The starting design is an 89-residue minibinder that sits against thioredoxin from Bacillales, mainly through its second and fourth helices. Nothing here is measured: structures and outcomes alike are computed predictions.

Target: MVKELRANEFDTLVKAEEKPVVLKFTADWCPGCKQLAPIVESVAEELEEEIAFYHVDVDEELEFAQQYQVMSIPTLILFKNGEEADRVTAPEASEEVVRDFSSQ

Starting binder: NLSGEDRARIDALRRYAARIKRLGEGEVAFIVLFLARAAEDSPAYRGYAREVFEILEAGSGTDDEMREAARRAREVLRRYLADFLRRDQ

Here is the predicted structure of the unmutated complex.
């Protein structure tokens, strides 16, 4: 299960993490987010040994979302060595797309 | 360099966003809060904040009026987001 990340956990869960980290920016009111959620859960289980996945609730972490200029959701951001490596907004809700994005 | 009038509008936008989120317009509320922060930090976005404030203030009566005002604000918010993305490049 993809766990929630709070902004104050970023240093320990993302910057200190040796594996790549994917953050999914989401909210309960977002239909595209609801469609994407089970896909990301499936990919996260498949890749749990290689990639860490978290979700960020933009209603609870507005300032964090603003810091990363996440103005539309869903948005996935891939971090490597604590730095943003890539992002995608409104990705197709398919395991292939999410897997390919997460594994780069 | 934030005027008292601009400060008051930005504060009102945050109150309106909280209300329109409770009324089921969460997407609009999210973007309004994004705009409020941007207008606080930069004069470039204060025109958009004023336009959205006027729409929401004019429709701030009943819950139905507030929901409709939130929907009407979407067009201004779309222009703000396009402008923000252009400047960020």
């Amino acid at each position: 299960m993809v766990k929630e990340l709070r902004a104050n956990e970023f240093d320990t869960l993302v910057k200190a993490e040796e594996k790549p980290v994917v953050l999914k920016f989401t909210a309960d009111w977002c239909p595209g987010c609801k469609q994407l959620a089970p896909i990301v859960e499936s990919v996260a289980e498949e890749l749990e040994e290689e990639i860490a996945f978290y979700h960020v609730d933009v209603d609870e972490e507005l300032e964090f979302a603003q810091q990363y200029q996440v103005m539309s959701i869903p948005t996935l951001i891939l971090f490597k060595n604590g730095e943003e490596a890539d992002r995608v907004t409104a990705p197709e809700a398919s395991e292939e797309v999410v897997r390919d994005f997460s594994s780069q | 360099n934030l005027s008292g009038e601009d400060r008051a509008r930005i504060d009102a936008l945050r109150r309106y966003a909280a209300r329109i989120k409770r009324l089921g317009e969460g997407e609009v509320a999210f973007i309004v809060l994004f705009l409020a922060r941007a207008a606080e930090d930069s004069p470039a976005y204060r025109g958009y904040a004023r336009e959205v404030f006027e729409i929401l203030e004019a429709g701030s009566g009943t819950d139905d009026e507030m929901r409709e005002a939130a929907r009407r604000a979407r067009e201004v918010l779309r222009r703000y987001l396009a402008d923000f993305l252009r400047r960020d490049q």

On binder helix 2, F30 nestles among target W29, V58, L62 and M71, with binder E27, L33, F34 and R37 extending the interface. Helix 4 rests L81 and F84 against target M71, and helix 1 pairs K21 with target D59. This design is the current lead at the outset, and all substitutions are in the binder.

## Candidate 1

Q: Imagine the current lead with only F30E changed. How does its affinity compare?

A: Predicted affinity is far lower. The helix 2 ring that meets target W29, V58, L62 and M71 is gone, and the binder cannot be placed reliably. A charge probably suits this hydrophobic patch poorly. F30 stays.

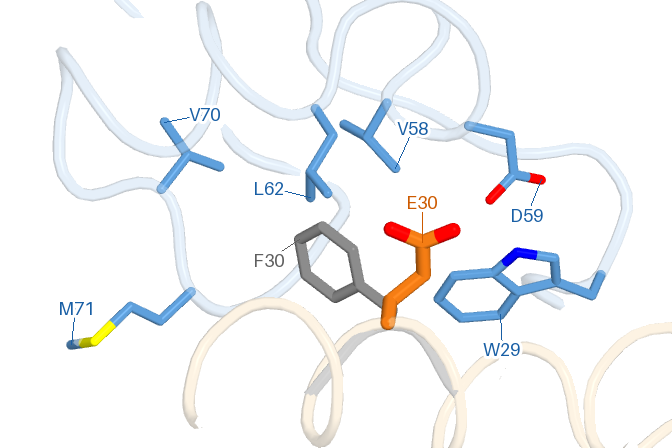
F30E is overlaid on the earlier pose, with the old side chain gray, the new one orange, and target residues including W29, L62 and M71 blue. These views use one predicted model apiece and draw its polar contacts as dashes; the description keeps to bonds found in a majority of the models.

## Candidate 2

Q: What would you expect from L33R and R37L together?

A: Expect stronger binding. On helix 2, R33 keeps leucine's contact with target L62 and trades a backbone hydrogen bond to target Q66 for a salt bridge to target D59 and a hydrogen bond to its backbone. L37 gives up arginine's polar bonds to target E63 and Q66 but lies against both and L62. Binder K21 loses some contact with target D59. Neither substitution can be credited alone here, and both carry forward.

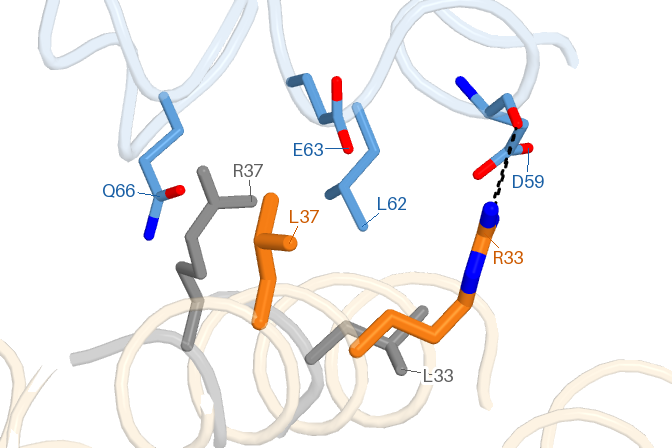
L33R and R37L appear with target D59, L62, E63 and Q66.

## Candidate 3

Q: Would L85Y disrupt binding?

A: No, predicted binding looks undisturbed. Either side chain reaches target M71 from helix 4, and the ring finds no new partner. L85 stays.

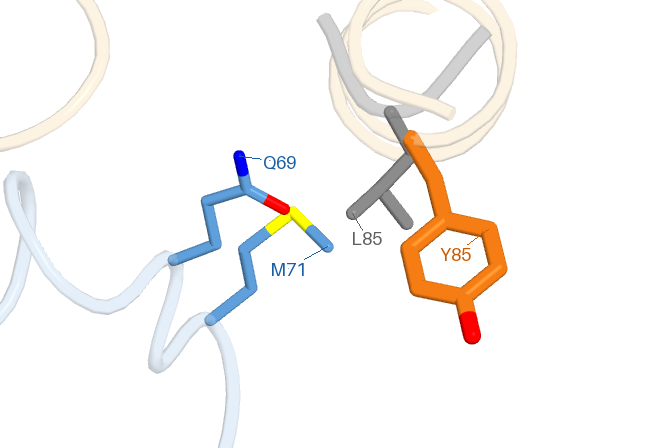
L85Y is shown beside target Q69 and M71.

## Candidate 4

Q: How is binding affected by D41K?

A: Positively, in the prediction. This helix 2 aspartate has no consistent target partner, whereas lysine forms a salt bridge with target E63. Complementary charge probably helps, and K41 is kept.

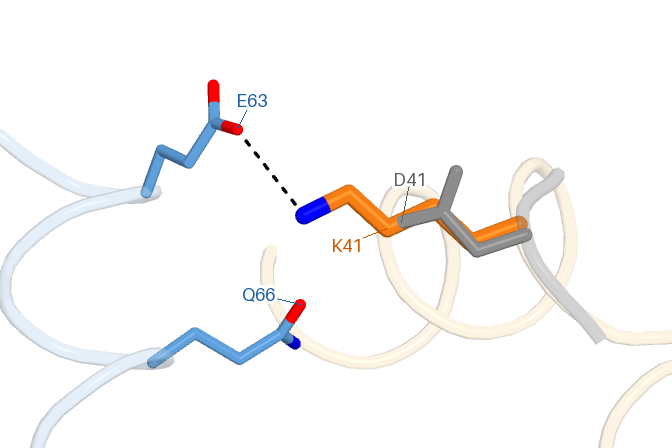
D41K appears with target E63 and Q66.

## Candidate 5

Q: How would you characterise the outcome of D88L?

A: Computed binding is about unchanged. On helix 4, leucine still touches target Q69 but loses aspartate's hydrogen bond to it, suggesting that the bond brings little net benefit. D88 stays.

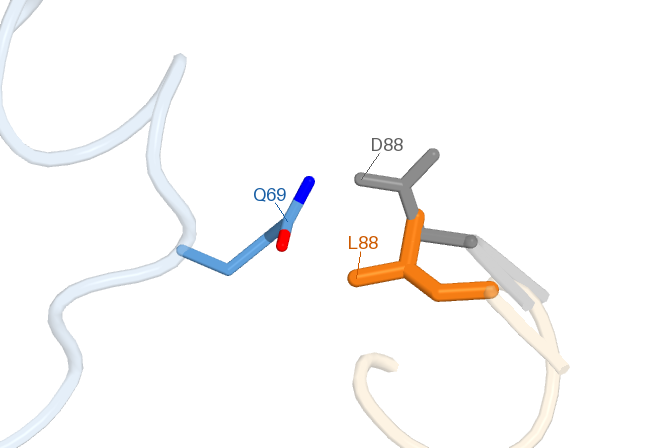
D88L is drawn next to target Q69.

## Candidate 6

Q: Imagine a version differing only by I31L. How does its affinity compare?

A: Predicted affinity is higher. Isoleucine makes no lasting target contact from this helix 2 position, while leucine just grazes target M71. So light a touch hardly explains the gain. L31 joins the current lead.

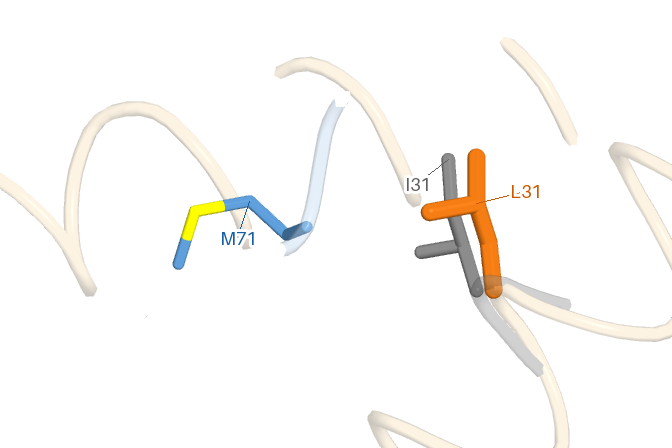
I31L is shown with target M71.

## Candidate 7

Q: What would you expect from F30N?

A: Expect much weaker binding. The ring's contacts with target W29, V58, L62 and M71 give way to an uncertain binding position. Since neutral asparagine fares badly too, losing the large hydrophobic group is the likely shared problem. F30 stays.

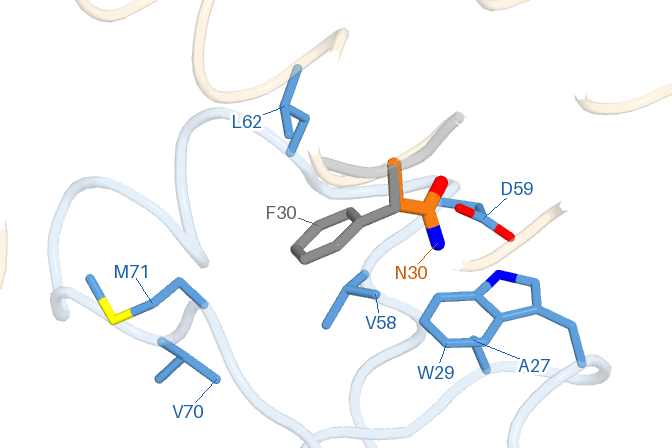
F30N is overlaid on the earlier pose near target W29, V58, L62 and M71.

## Candidate 8

Q: Would L37K disrupt binding?

A: Yes, predicted binding is severely disrupted. Lysine forms a salt bridge with target E63 and still meets Q66, but loses leucine's contact with target L62. The charge pair apparently cannot replace that nonpolar fit. L37 stays.

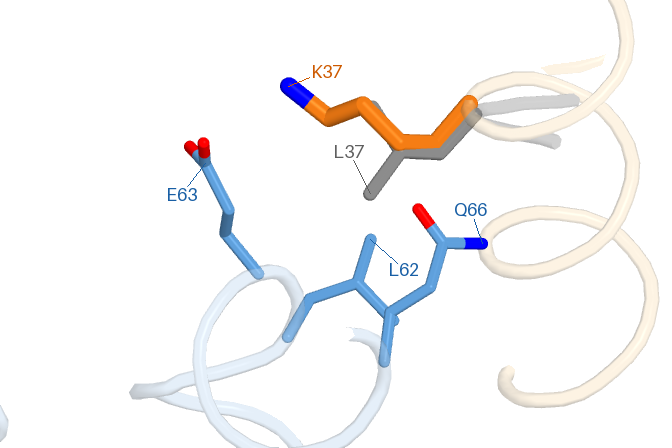
L37K appears with target L62, E63 and Q66.

## Candidate 9

Q: How is binding affected by L37S?

A: Negatively, as modelled. Serine hydrogen-bonds to target Q66 but seems too small to cover target L62, E63 and Q66 as leucine does. The current lead stands.

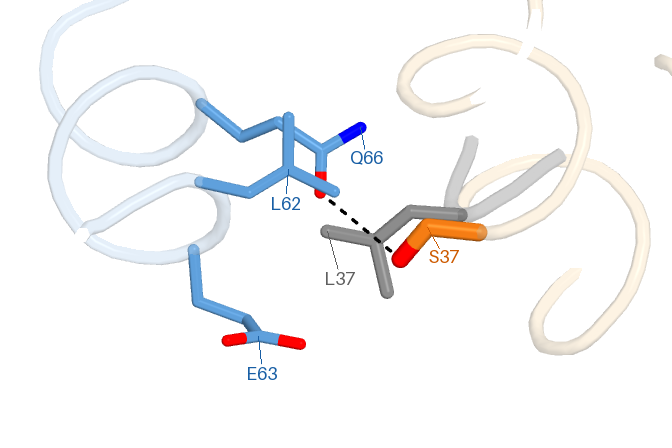
L37S is drawn beside target L62, E63 and Q66.

## Candidate 10

Q: How would you characterise the outcome of R33L?

A: Predicted binding is greatly impaired. Restoring leucine preserves contact with target L62 but removes the hydrogen bond to the backbone of target D59. This isolates arginine's value in the current lead, probably owed to its polar tip. R33 stays.

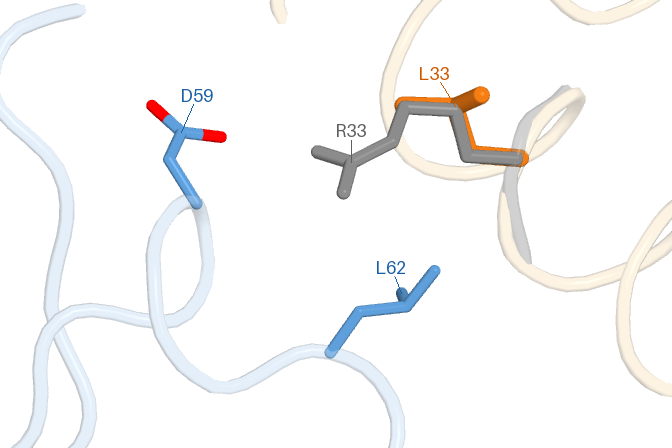
R33L is shown with target D59 and L62.

## Candidate 11

Q: Imagine L37Q as the only substitution. How does affinity compare?

A: Computed affinity is lower. Glutamine keeps leucine's contacts with target L62, E63 and Q66 and adds hydrogen bonds to the latter two. The contacts alone do not explain the loss, though stripping water from the amide may be costly. L37 stays.

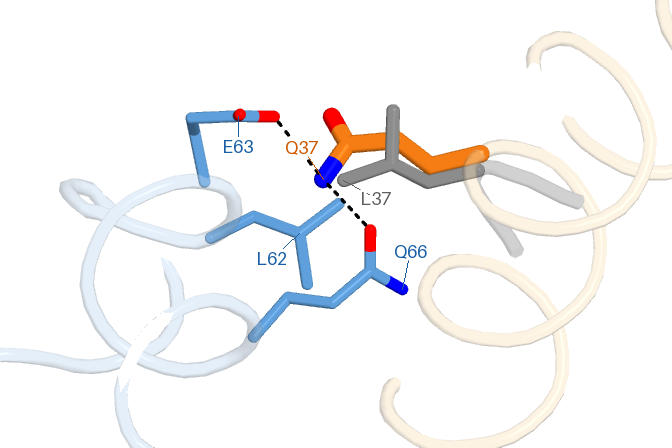
L37Q appears beside target L62, E63 and Q66.

## Candidate 12

Q: What would you expect from L81R?

A: Expect stronger binding. From helix 4, arginine preserves leucine's contact with target M71 and adds a hydrogen bond to target S72. Binder Y80 now meets target M71 too. Both additions may contribute, and R81 carries forward.

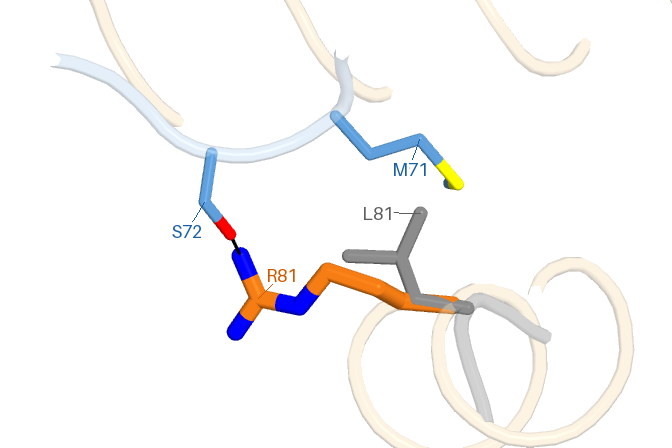
L81R is drawn with target M71 and S72.

## Candidate 13

Q: Would L37H disrupt binding?

A: Yes, modelled binding weakens. Histidine touches target E63 and Q66, hydrogen-bonding to the latter, but lacks leucine's contact with target L62. Again, a polar group seems a poor exchange here. L37 stays.

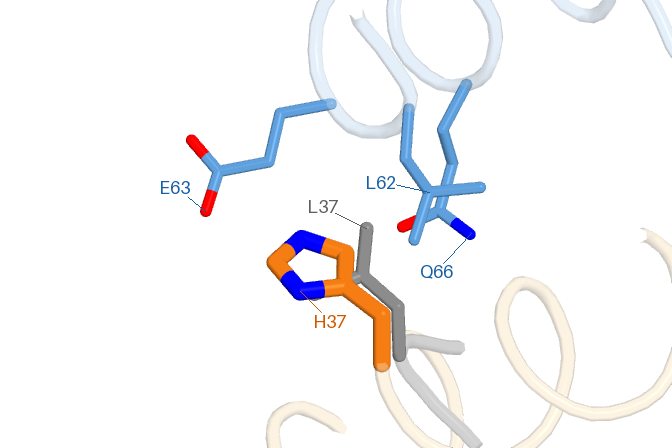
L37H is shown with target L62, E63 and Q66.

## Candidate 14

Q: How is binding affected by R33P?

A: Very negatively, by prediction. Proline still touches target L62 and makes a backbone hydrogen bond to target Q66, but arginine's bond to target D59 disappears. Other contacts rearrange: binder K21 trades its salt bridge for other contacts with target D59, and binder L37 leaves target L62. Proline may also distort helix 2. R33 stays.

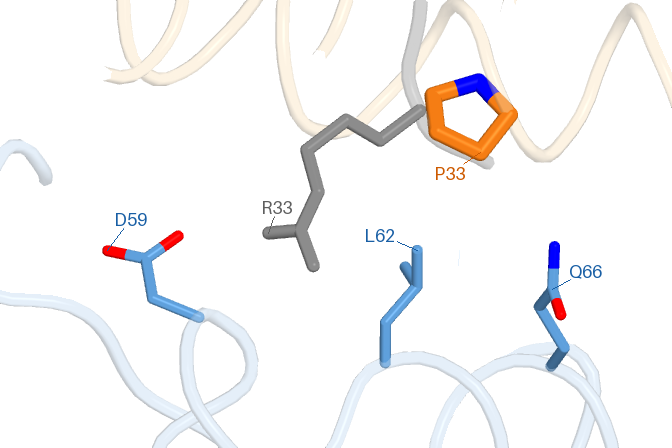
R33P appears with target D59, L62 and Q66.

## Candidate 15

Q: How would you characterise the outcome of Y80F?

A: Predicted binding improves. Either ring meets target M71 from helix 4, and binder L85 now reaches target Q69. Dropping the hydroxyl may let the helix settle better, though the contacts leave the cause unclear. F80 is kept.

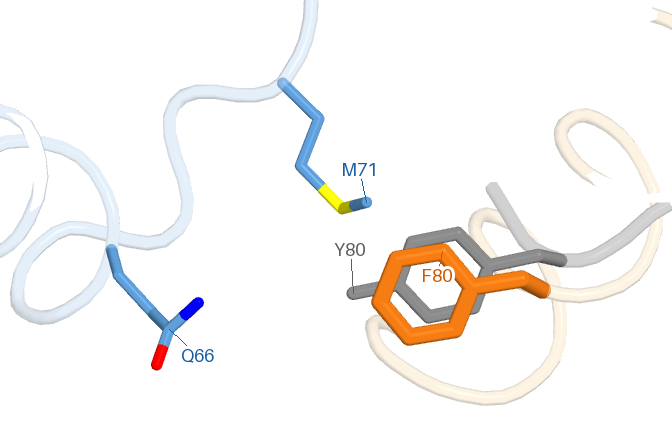
Y80F is drawn beside target Q66 and M71.

## Candidate 16

Q: Imagine the current lead with F80Q. How does its affinity compare?

A: Predicted affinity is far lower. Glutamine loses the ring's hold on target M71 and finds no stable replacement. Binder L31, R81 and F84 also lose their respective links to target M71, S72 and Q66, suggesting that the ring supports the surrounding interface. F80 stays.

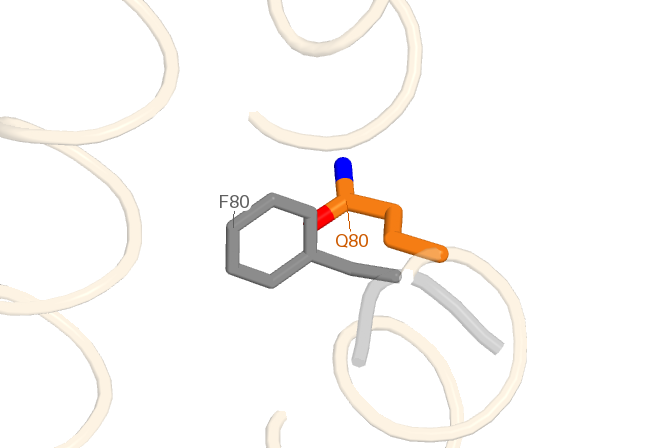
F80Q is shown with the old binder overlaid on the new pose and no target residue near enough to draw.

## What the target wants

The best design overall is candidate 15, which carries I31L, L33R, R37L, D41K, Y80F and L81R and is predicted to bind far better than the start, with a confidently modelled interface.

Final binder: NLSGEDRARIDALRRYAARIKRLGEGEVAFLVRFLALAAEKSPAYRGYAREVFEILEAGSGTDDEMREAARRAREVLRRFRADFLRRDQ

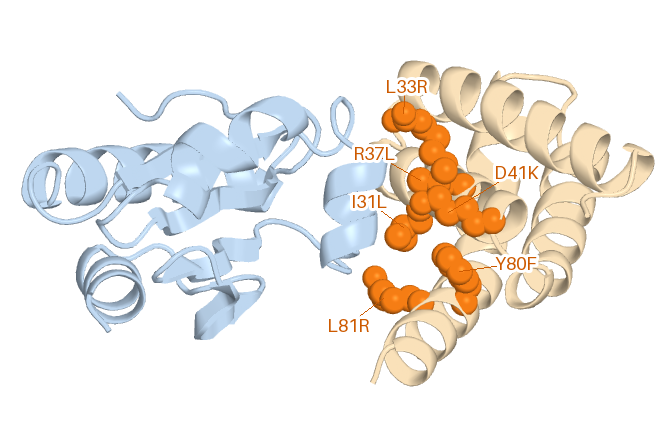
The final complex shows the target in pale blue, the binder in pale orange, and side chains that differ from the start as orange spheres.

The predictions favor a hydrophobic center. Binder F30 covers target W29, V58, L62 and M71, while binder L37 lies across target L62, E63 and Q66. Binder L31, F34, F80, F84 and L85 gather around target M71, with phenylalanine preferred to tyrosine or glutamine at binder position 80.

Around that center, they favor long, positively charged side chains: binder R33 toward target D59, and binder R81 toward target S72. Binder K41 is favored too, although its salt bridge to target E63 is not among the final contacts. Binder positions 85 and 88 each tolerate the one alternative tried.

The predictions argue against polar replacements at binder positions 30, 37 and 80, and against leucine or proline at 33. At binder position 37, even a new hydrogen bond or salt bridge does not make up for losing leucine.